# Design review: a nanobody against an FHA domain

Target, an FHA domain-containing protein from Boreoeutheria: MKAYLKSADGFFVLNKSTTIGKHVDSDLVLQSSDIDNHHALIEFNETEGSFVLQDFNSRNGTFVNECHIQNVAVKLIPGDILRFGSMGLTYELVIESPPQVSPASARSRMEMRGYAGARVQGRGWR

Starting nanobody (VHH): DVQLQESGGGLVQAGGSLRLSCAASGSIDSFFIMGWWRQAPGKEREFVARITTLGTTNLADSVKGRFTISIDSAENTLALQMNRLKPEDTAVYYCFALRRGDYWGQGTQVTVSS

Folding the sequences together gives this model.
Amino acid sequence: MKAYLKSADGFFVLNKSTTIGKHVDSDLVLQSSDIDNHHALIEFNETEGSFVLQDFNSRNGTFVNECHIQNVAVKLIPGDILRFGSMGLTYELVIESPPQVSPASARSRMEMRGYAGARVQGRGWR
Amino acid sequence: DVQLQESGGGLVQAGGSLRLSCAASGSIDSFFIMGWWRQAPGKEREFVARITTLGTTNLADSVKGRFTISIDSAENTLALQMNRLKPEDTAVYYCFALRRGDYWGQGTQVTVSS
């Protein structure tokens, strides 16, 4: 499985763990003034078989499909549109699966996805 | 309000091993990320290793296969096991933790002699 974030600036390959922020030590460095030094984390959860996005209580927010998430973790699905801060680029999650014959539509996944439980607790967040 | 205290540094011969520990004043399981950074004389601070609350570890390429990062929840400590040490590993090693802000330890000196 290959995964990446697609934006107007190109592609960023996602590994098991990707830190996002203004800090130079971030895996994905975002240089806008409205981005926190340690803004967010995208991490592959092997038990769920999916990427999870955790916001670190950012000042200007993290957004999944324009839904503000605050200091919570949410499961990502292919085609989700992410934005960090109020003024940043948008990023599309792309997952390249092995060759397949299924014609399933990504649009259906977006319509079926609920945000009511977006406050998913990780391992004992306090 | 979080305090981090490193220990385990010292002088070691090349090829030897050291184990660094970092004690935290709060529950270590409550941090999103913990890790180790180092700063050699005359150089910028650089990433060494990190571990997340899901247990995912990342290590700098220069230390992969030689260093191991772990959390001991029973002792409430973060550890860095350093094997096959090289003179290039000589640096001050800093413990780092992220919860609702950045927390840094004071640093512990590691010196690797040839």

The site on the target spanned strands and loops. The strands carried Ser17, Leu41, Glu43 and Gln54, and the loops included Lys16, Asp25, Asp27, His38, Phe56, Asn57 and Trp125, giving a mix of charged, polar and hydrophobic groups. Residues are numbered sequentially along each chain, not by an antibody scheme.

Every structure and every gain, loss or tie reported here was computed, not measured. Each variant added one substitution to the incumbent, the best design up to that point. The first incumbent was the starting nanobody, which the model could not place reliably on the target.

## 1. Leu54Met

Leu54Met, in CDR2, came out behind in the prediction. Methionine is a longer, more flexible hydrophobic residue than leucine, but neither design had a dependable pose, so no contacts could explain the loss. Leu54 stayed.

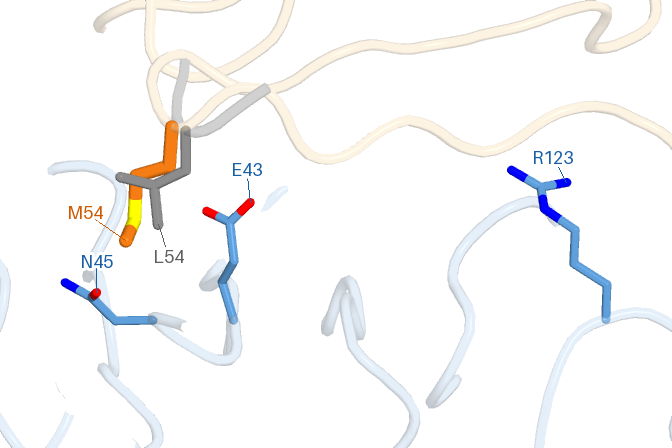
Leu54Met near target Glu43, Asn45 and Arg123, with the old side chain in gray, the new one in orange and target residues in blue. Throughout, dashed lines are the polar contacts of just the one model drawn; only those that persist from model to model count as bonds in the text.

## 2. Asn58Trp

Asn58Trp, also in CDR2, was less likely to bind, by the model. A small polar amide became a bulky aromatic ring, and the placement remained uncertain, leaving the cause unknown. The starting design remained the incumbent.

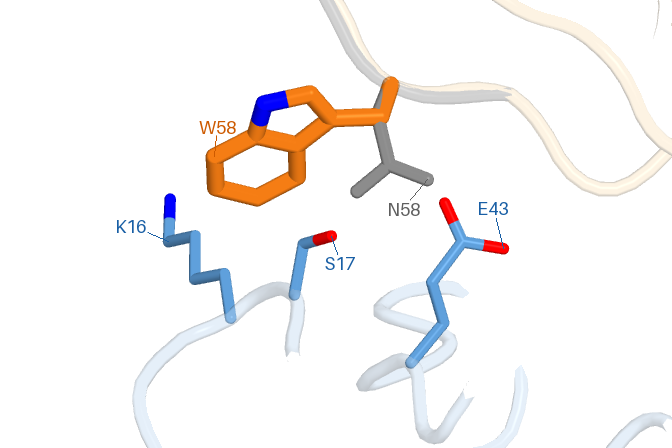
Asn58Trp with target Lys16, Ser17 and Glu43, the old binder laid onto the new pose.

## 3. Leu98Ile

Leu98Ile, in CDR3, produced a large predicted gain. The nanobody now had a well-defined pose, with Ile98 resting against the target's His38 and Phe56. Isoleucine is the same size as leucine but branches closer to the backbone, which may have fitted those rings better or steadied the loop. This variant became the incumbent.

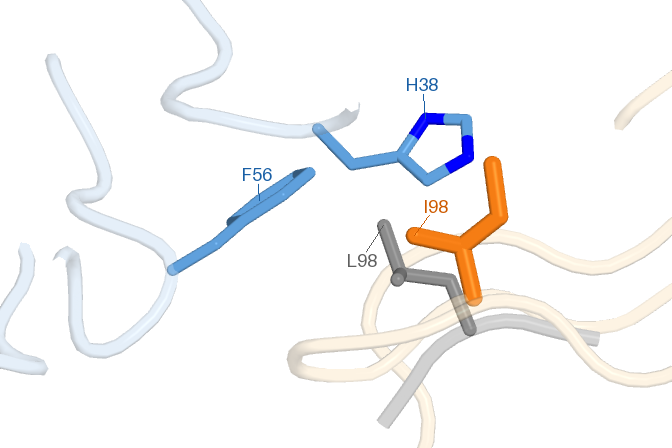
Leu98Ile with target His38 and Phe56.

## 4. Thr56Tyr

With Thr56Tyr in CDR2, the nanobody was expected to be a much weaker binder. Thr56 had lain against the target's Lys16 and hydrogen-bonded to its Glu43, whereas the tyrosine variant could not be placed reliably. Tyrosine holds its hydroxyl much farther from the backbone, so it probably could not reproduce that close fit. Thr56 was retained.

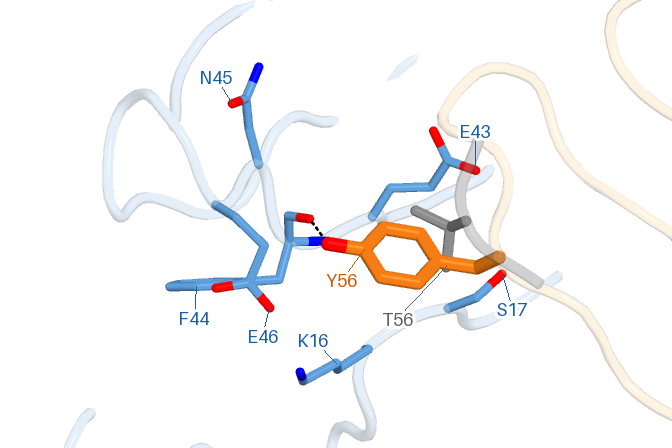
Thr56Tyr with target Lys16, Ser17, Glu43, Phe44, Asn45 and Glu46.

## 5. Arg100Lys

Arg100Lys, in CDR3, fell far behind in the prediction. Arg100 had hydrogen-bonded to the backbone of target Asn57, while lysine only grazed His38, Phe56 and Asn57. The pose shifted, and the salt bridge from framework Arg45 to target Asp25 disappeared. Positive charge was evidently not enough, suggesting a need for the reach and hydrogen-bonding geometry of arginine's guanidinium group. The incumbent stood.

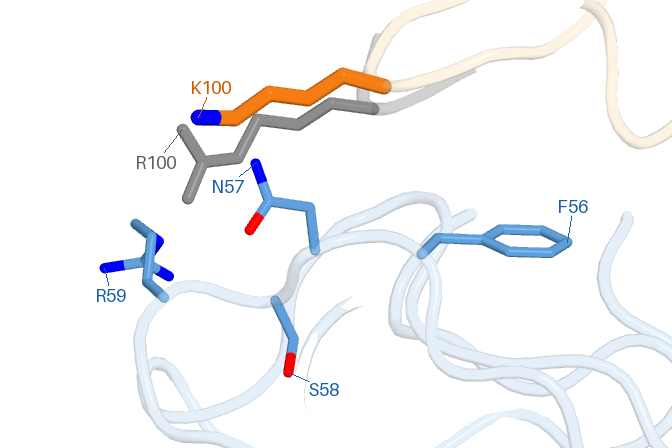
Arg100Lys with target Phe56, Asn57, Ser58 and Arg59.

## 6. Thr53Tyr

Thr53Tyr, in CDR2, was more likely to bind, by the model. Threonine had made no consistent contact, but tyrosine lay against the target's Leu41 and Gln54 and hydrogen-bonded to Gln54. The larger side chain appeared to bridge a gap to these strands, gaining despite the loss of the salt bridge between binder Arg45 and target Asp25. Tyr53 joined Ile98 in the incumbent.

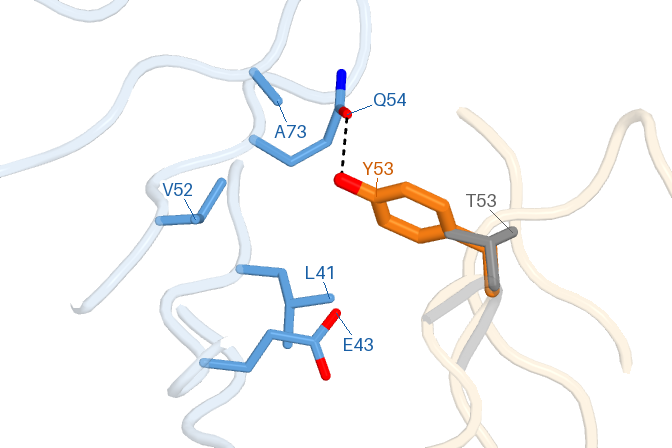
Thr53Tyr with target Leu41, Glu43, Val52, Gln54 and Ala73.

## 7. Tyr53Asn

Tyr53Asn brought a large predicted loss. Asparagine kept a hydrogen bond to target Gln54 but gave up the packing against Leu41 and Gln54. Elsewhere, binder Asn58 lost its hydrogen bond to target Ser17, and the return of the Arg45 salt bridge did not compensate. A polar group without the ring's surface seemed insufficient, and Tyr53 stayed.

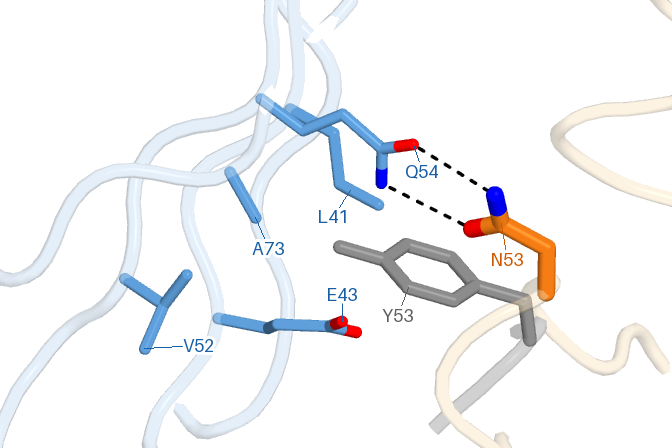
Tyr53Asn with target Leu41, Glu43, Val52, Gln54 and Ala73.

## 8. Arg100Leu

The model judged Arg100Leu, in CDR3, far less likely to bind. Leucine's side chain cannot make arginine's hydrogen bond to the target's Asn57 backbone, and the pose became uncertain. Together with the lysine result, this suggested that neither charge nor hydrophobic bulk could replace the guanidinium group. Arg100 was kept.

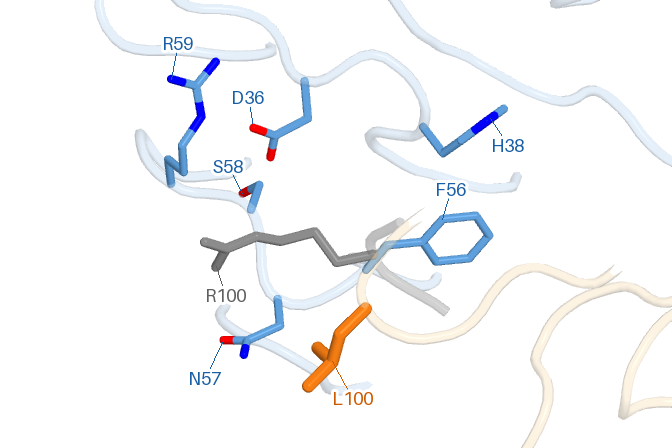
Arg100Leu with target Asp36, His38, Phe56, Asn57, Ser58 and Arg59, the variant laid onto the earlier design's pose.

## 9. Tyr53Ile

Tyr53Ile was expected to bind much more weakly than the incumbent. Tyrosine's contacts with target Leu41 and Gln54 vanished, and isoleucine found no lasting replacement. The pose moved, and binder Asn58 again lost its bond to target Ser17. Of the four residues seen at this position, only tyrosine combined packing with a hydrogen bond, which plausibly explained its lead. It remained in place.

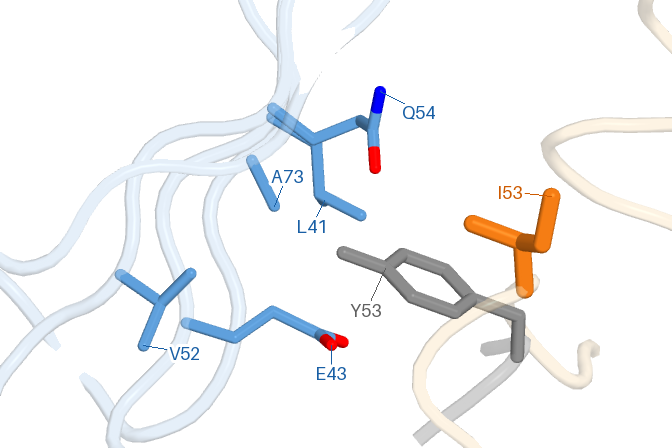
Tyr53Ile with target Leu41, Glu43, Val52, Gln54 and Ala73.

## 10. Phe32Pro

In CDR1, Phe32Pro came out far behind in the prediction. Phenylalanine had covered both Gln54 and Phe56 of the target, while proline reached only Phe56. The smaller contact surface probably contributed, and proline's rigid backbone may also have distorted the loop. The substitution was dropped.

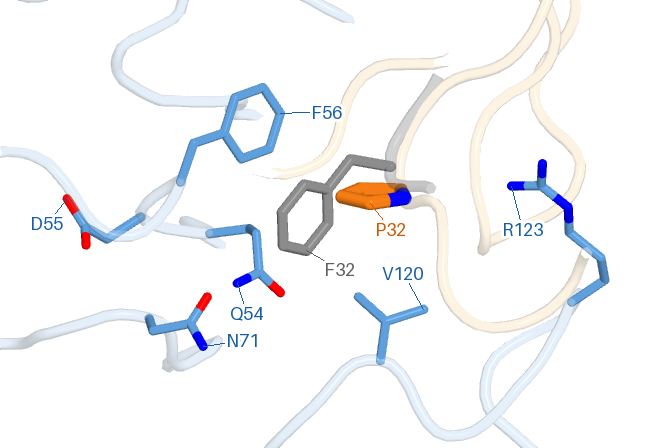
Phe32Pro with target Gln54, Asp55, Phe56, Asn71, Val120 and Arg123.

## 11. Arg99Asp

Arg99Asp, a charge reversal in CDR3, came out ahead in the prediction. Its own contacts explained little: arginine had only brushed target Phe56, and aspartate only brushed His38 and Phe56. New packing appeared elsewhere, between binder Tyr53 and target Trp125 and between binder Arg100 and target Asp36. The benefit may therefore have been indirect, through the loop's shape or charge. Asp99 was carried forward with Tyr53 and Ile98.

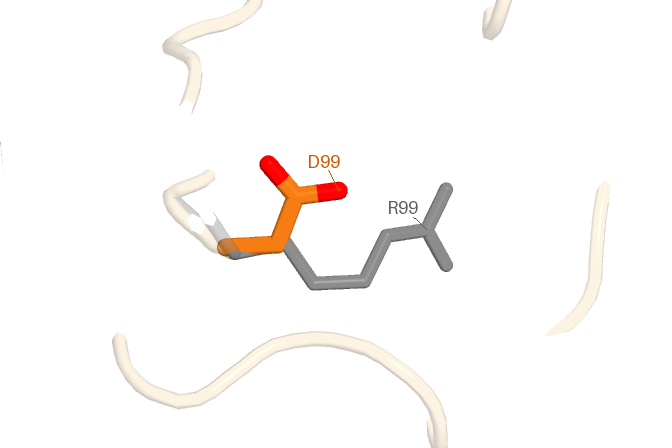
Arg99Asp, with no target residue close enough to be drawn.

## 12. Asp102Tyr

A large predicted loss followed Asp102Tyr, in CDR3. Aspartate had sat against target His38 and hydrogen-bonded to it. Tyrosine lay against the target's His23 and His38 and hydrogen-bonded to Asp25 instead. Its broader contact apparently could not make up for removing a compact carboxylate from beside His38. The incumbent kept Asp102.

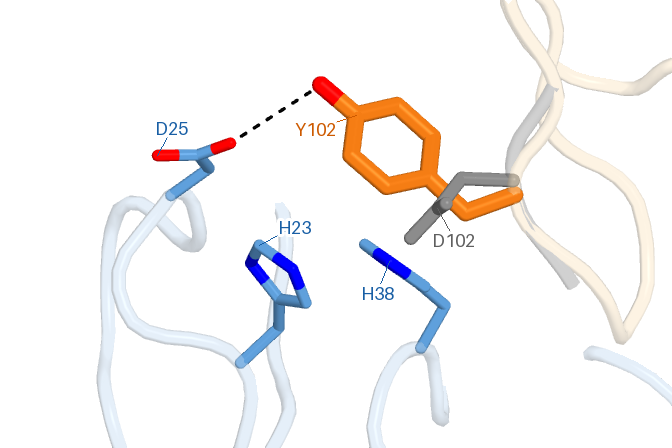
Asp102Tyr with target His23, Asp25 and His38.

## 13. Phe32Tyr

Phe32Tyr, in CDR1, left the prediction essentially unchanged. The ring preserved the packing against target Gln54 and Phe56, and tyrosine added contact with Arg123 and a hydrogen bond to Asn71. Binder Arg100 also gained contact with target Arg59. These additions brought no clear benefit, so the ring shared by both residues was probably what mattered. Phe32 stayed in the incumbent.

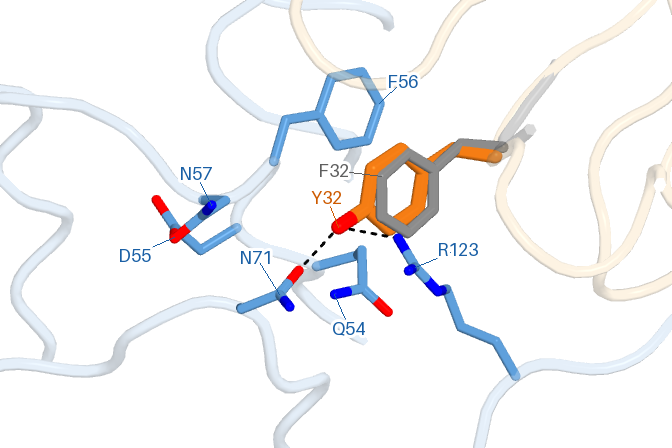
Phe32Tyr with target Gln54, Asp55, Phe56, Asn57, Asn71 and Arg123.

## 14. Asn58Phe

Asn58Phe, in CDR2, made the nanobody much less likely to bind, by the model. Asparagine's hydrogen bond to target Ser17 was lost, and phenylalanine formed no stable contact. In CDR1, Ile28 also lost its packing against target Trp125. Along with the earlier tryptophan variant, this suggested that the position suited a small polar side chain better than an aromatic one. Asn58 was retained.

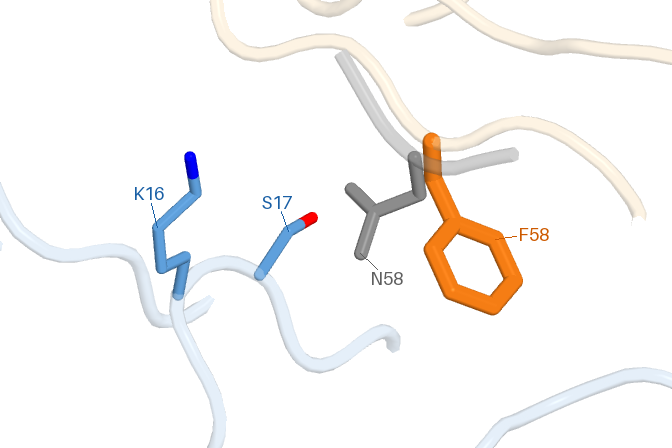
Asn58Phe with target Lys16 and Ser17.

## 15. Asp102Glu

Asp102Glu, in CDR3, was expected to be a weaker binder, though the loss was smaller than with tyrosine. Glutamate kept the charge and hydrogen-bonded to the target's His23 as well as His38, but it no longer packed against His38. Its extra methylene may have loosened the fit. The incumbent was unchanged.

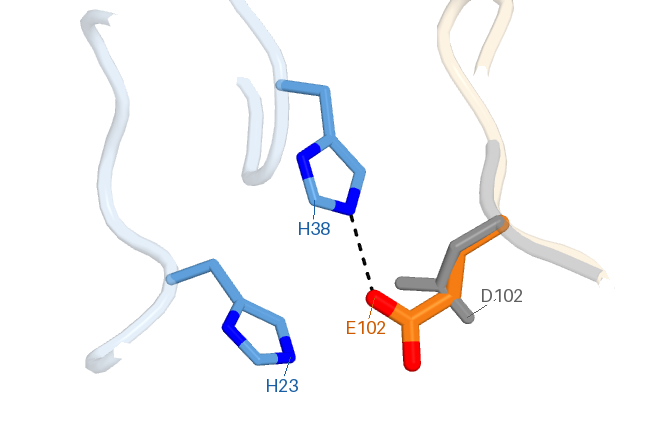
Asp102Glu with target His23 and His38.

## 16. Asp102Asn

Asp102Asn ended far behind in the prediction. Asparagine is almost the same size as aspartate but neutral, and in place of the close contact with target His38 there was no trustworthy pose at all. Both neutral replacements had cost more than glutamate, pointing to negative charge as the main requirement and short length as a second. Asp102 stayed.

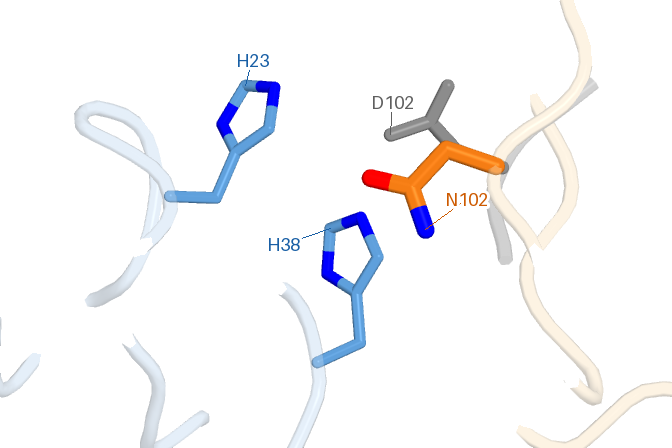
Asp102Asn with target His23 and His38, the variant laid onto the earlier design's pose.

## 17. Arg50Trp

For Arg50Trp, in CDR2, the model gave a large loss. Arg50 had hydrogen-bonded to the side chain and backbone of target Ser17 and formed a salt bridge with Asp27. With tryptophan, the nanobody's position became uncertain. A rigid, uncharged indole probably could not serve that polar network, and Arg50 was kept.

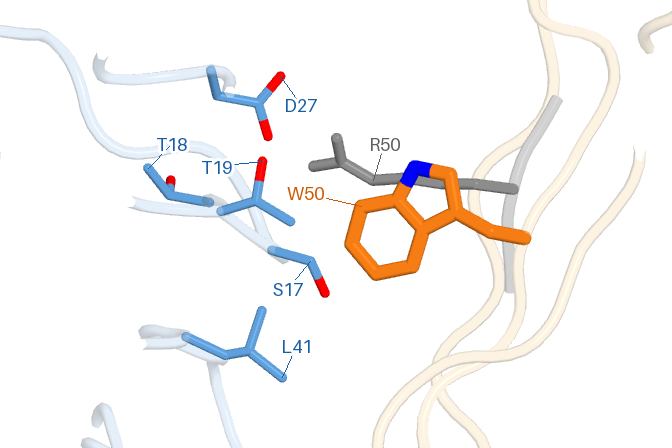
Arg50Trp with target Ser17, Thr18, Thr19, Asp27 and Leu41.

## 18. Gly101Thr

Gly101Thr, in CDR3, came out about level in the prediction. Glycine and threonine each made only glancing contact with target His38, so there seemed to be room for a small side chain but little for it to do. The incumbent kept Gly101.

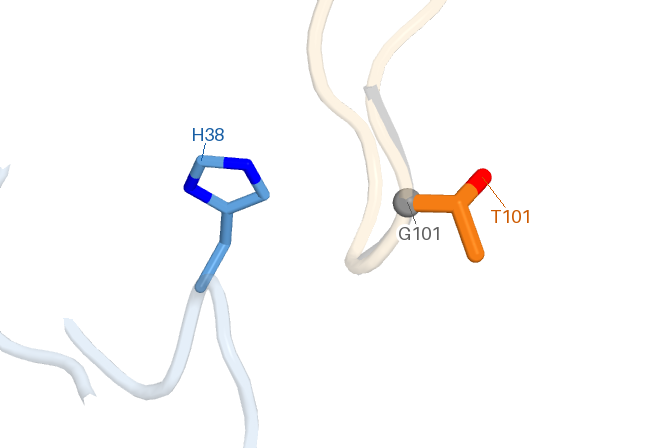
Gly101Thr with target His38.

## The best design

The best design carried Thr53Tyr, Leu98Ile and Arg99Asp. It had a well-defined modelled interface and was far more likely to bind than the starting nanobody, by the model.

Final sequence: DVQLQESGGGLVQAGGSLRLSCAASGSIDSFFIMGWWRQAPGKEREFVARITYLGTTNLADSVKGRFTISIDSAENTLALQMNRLKPEDTAVYYCFAIDRGDYWGQGTQVTVSS

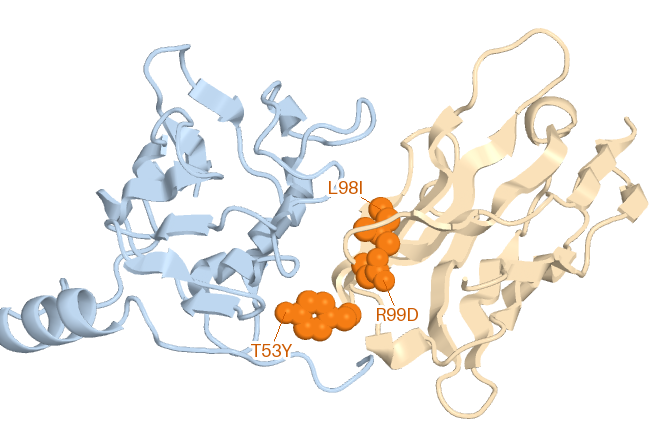
The whole final complex, with the target in pale blue, the binder in pale orange and the side chains that differ from the start as orange spheres.

## What this target wants from a binder

Around the target's His38, Phe56 and Asn57, the predictions favored a closely fitted CDR3: isoleucine at 98 against the rings, arginine at 100 to reach the Asn57 backbone, and a short acidic side chain at 102. Aspartate was preferred to arginine at 99, apparently indirectly, while 101 accepted glycine or threonine.

Near the target's Gln54, they favored aromatic binder residues, with phenylalanine or tyrosine at 32 and tyrosine at 53. Toward the target's Lys16, Ser17, Asp27 and Glu43, they favored polar partners in CDR2: Arg50, Thr56 and Asn58.

In the final model, binder Ile28, Phe31, Met34, Ile51, Tyr53 and Ile71 gathered around target Trp125, though only position 53 among them was varied. The salt bridge from binder Arg45 to target Asp25 was also present, but it had come and gone without tracking the outcomes.

The predictions argued against bulky aromatics at binder positions 50, 56, 58 and 102, proline at 32, and the smaller residues tried at 53. Even Arg100Lys, Asp102Glu and Asp102Asn lost ground, so the model favored preserving the shape and charge of established polar contacts over simply adding more.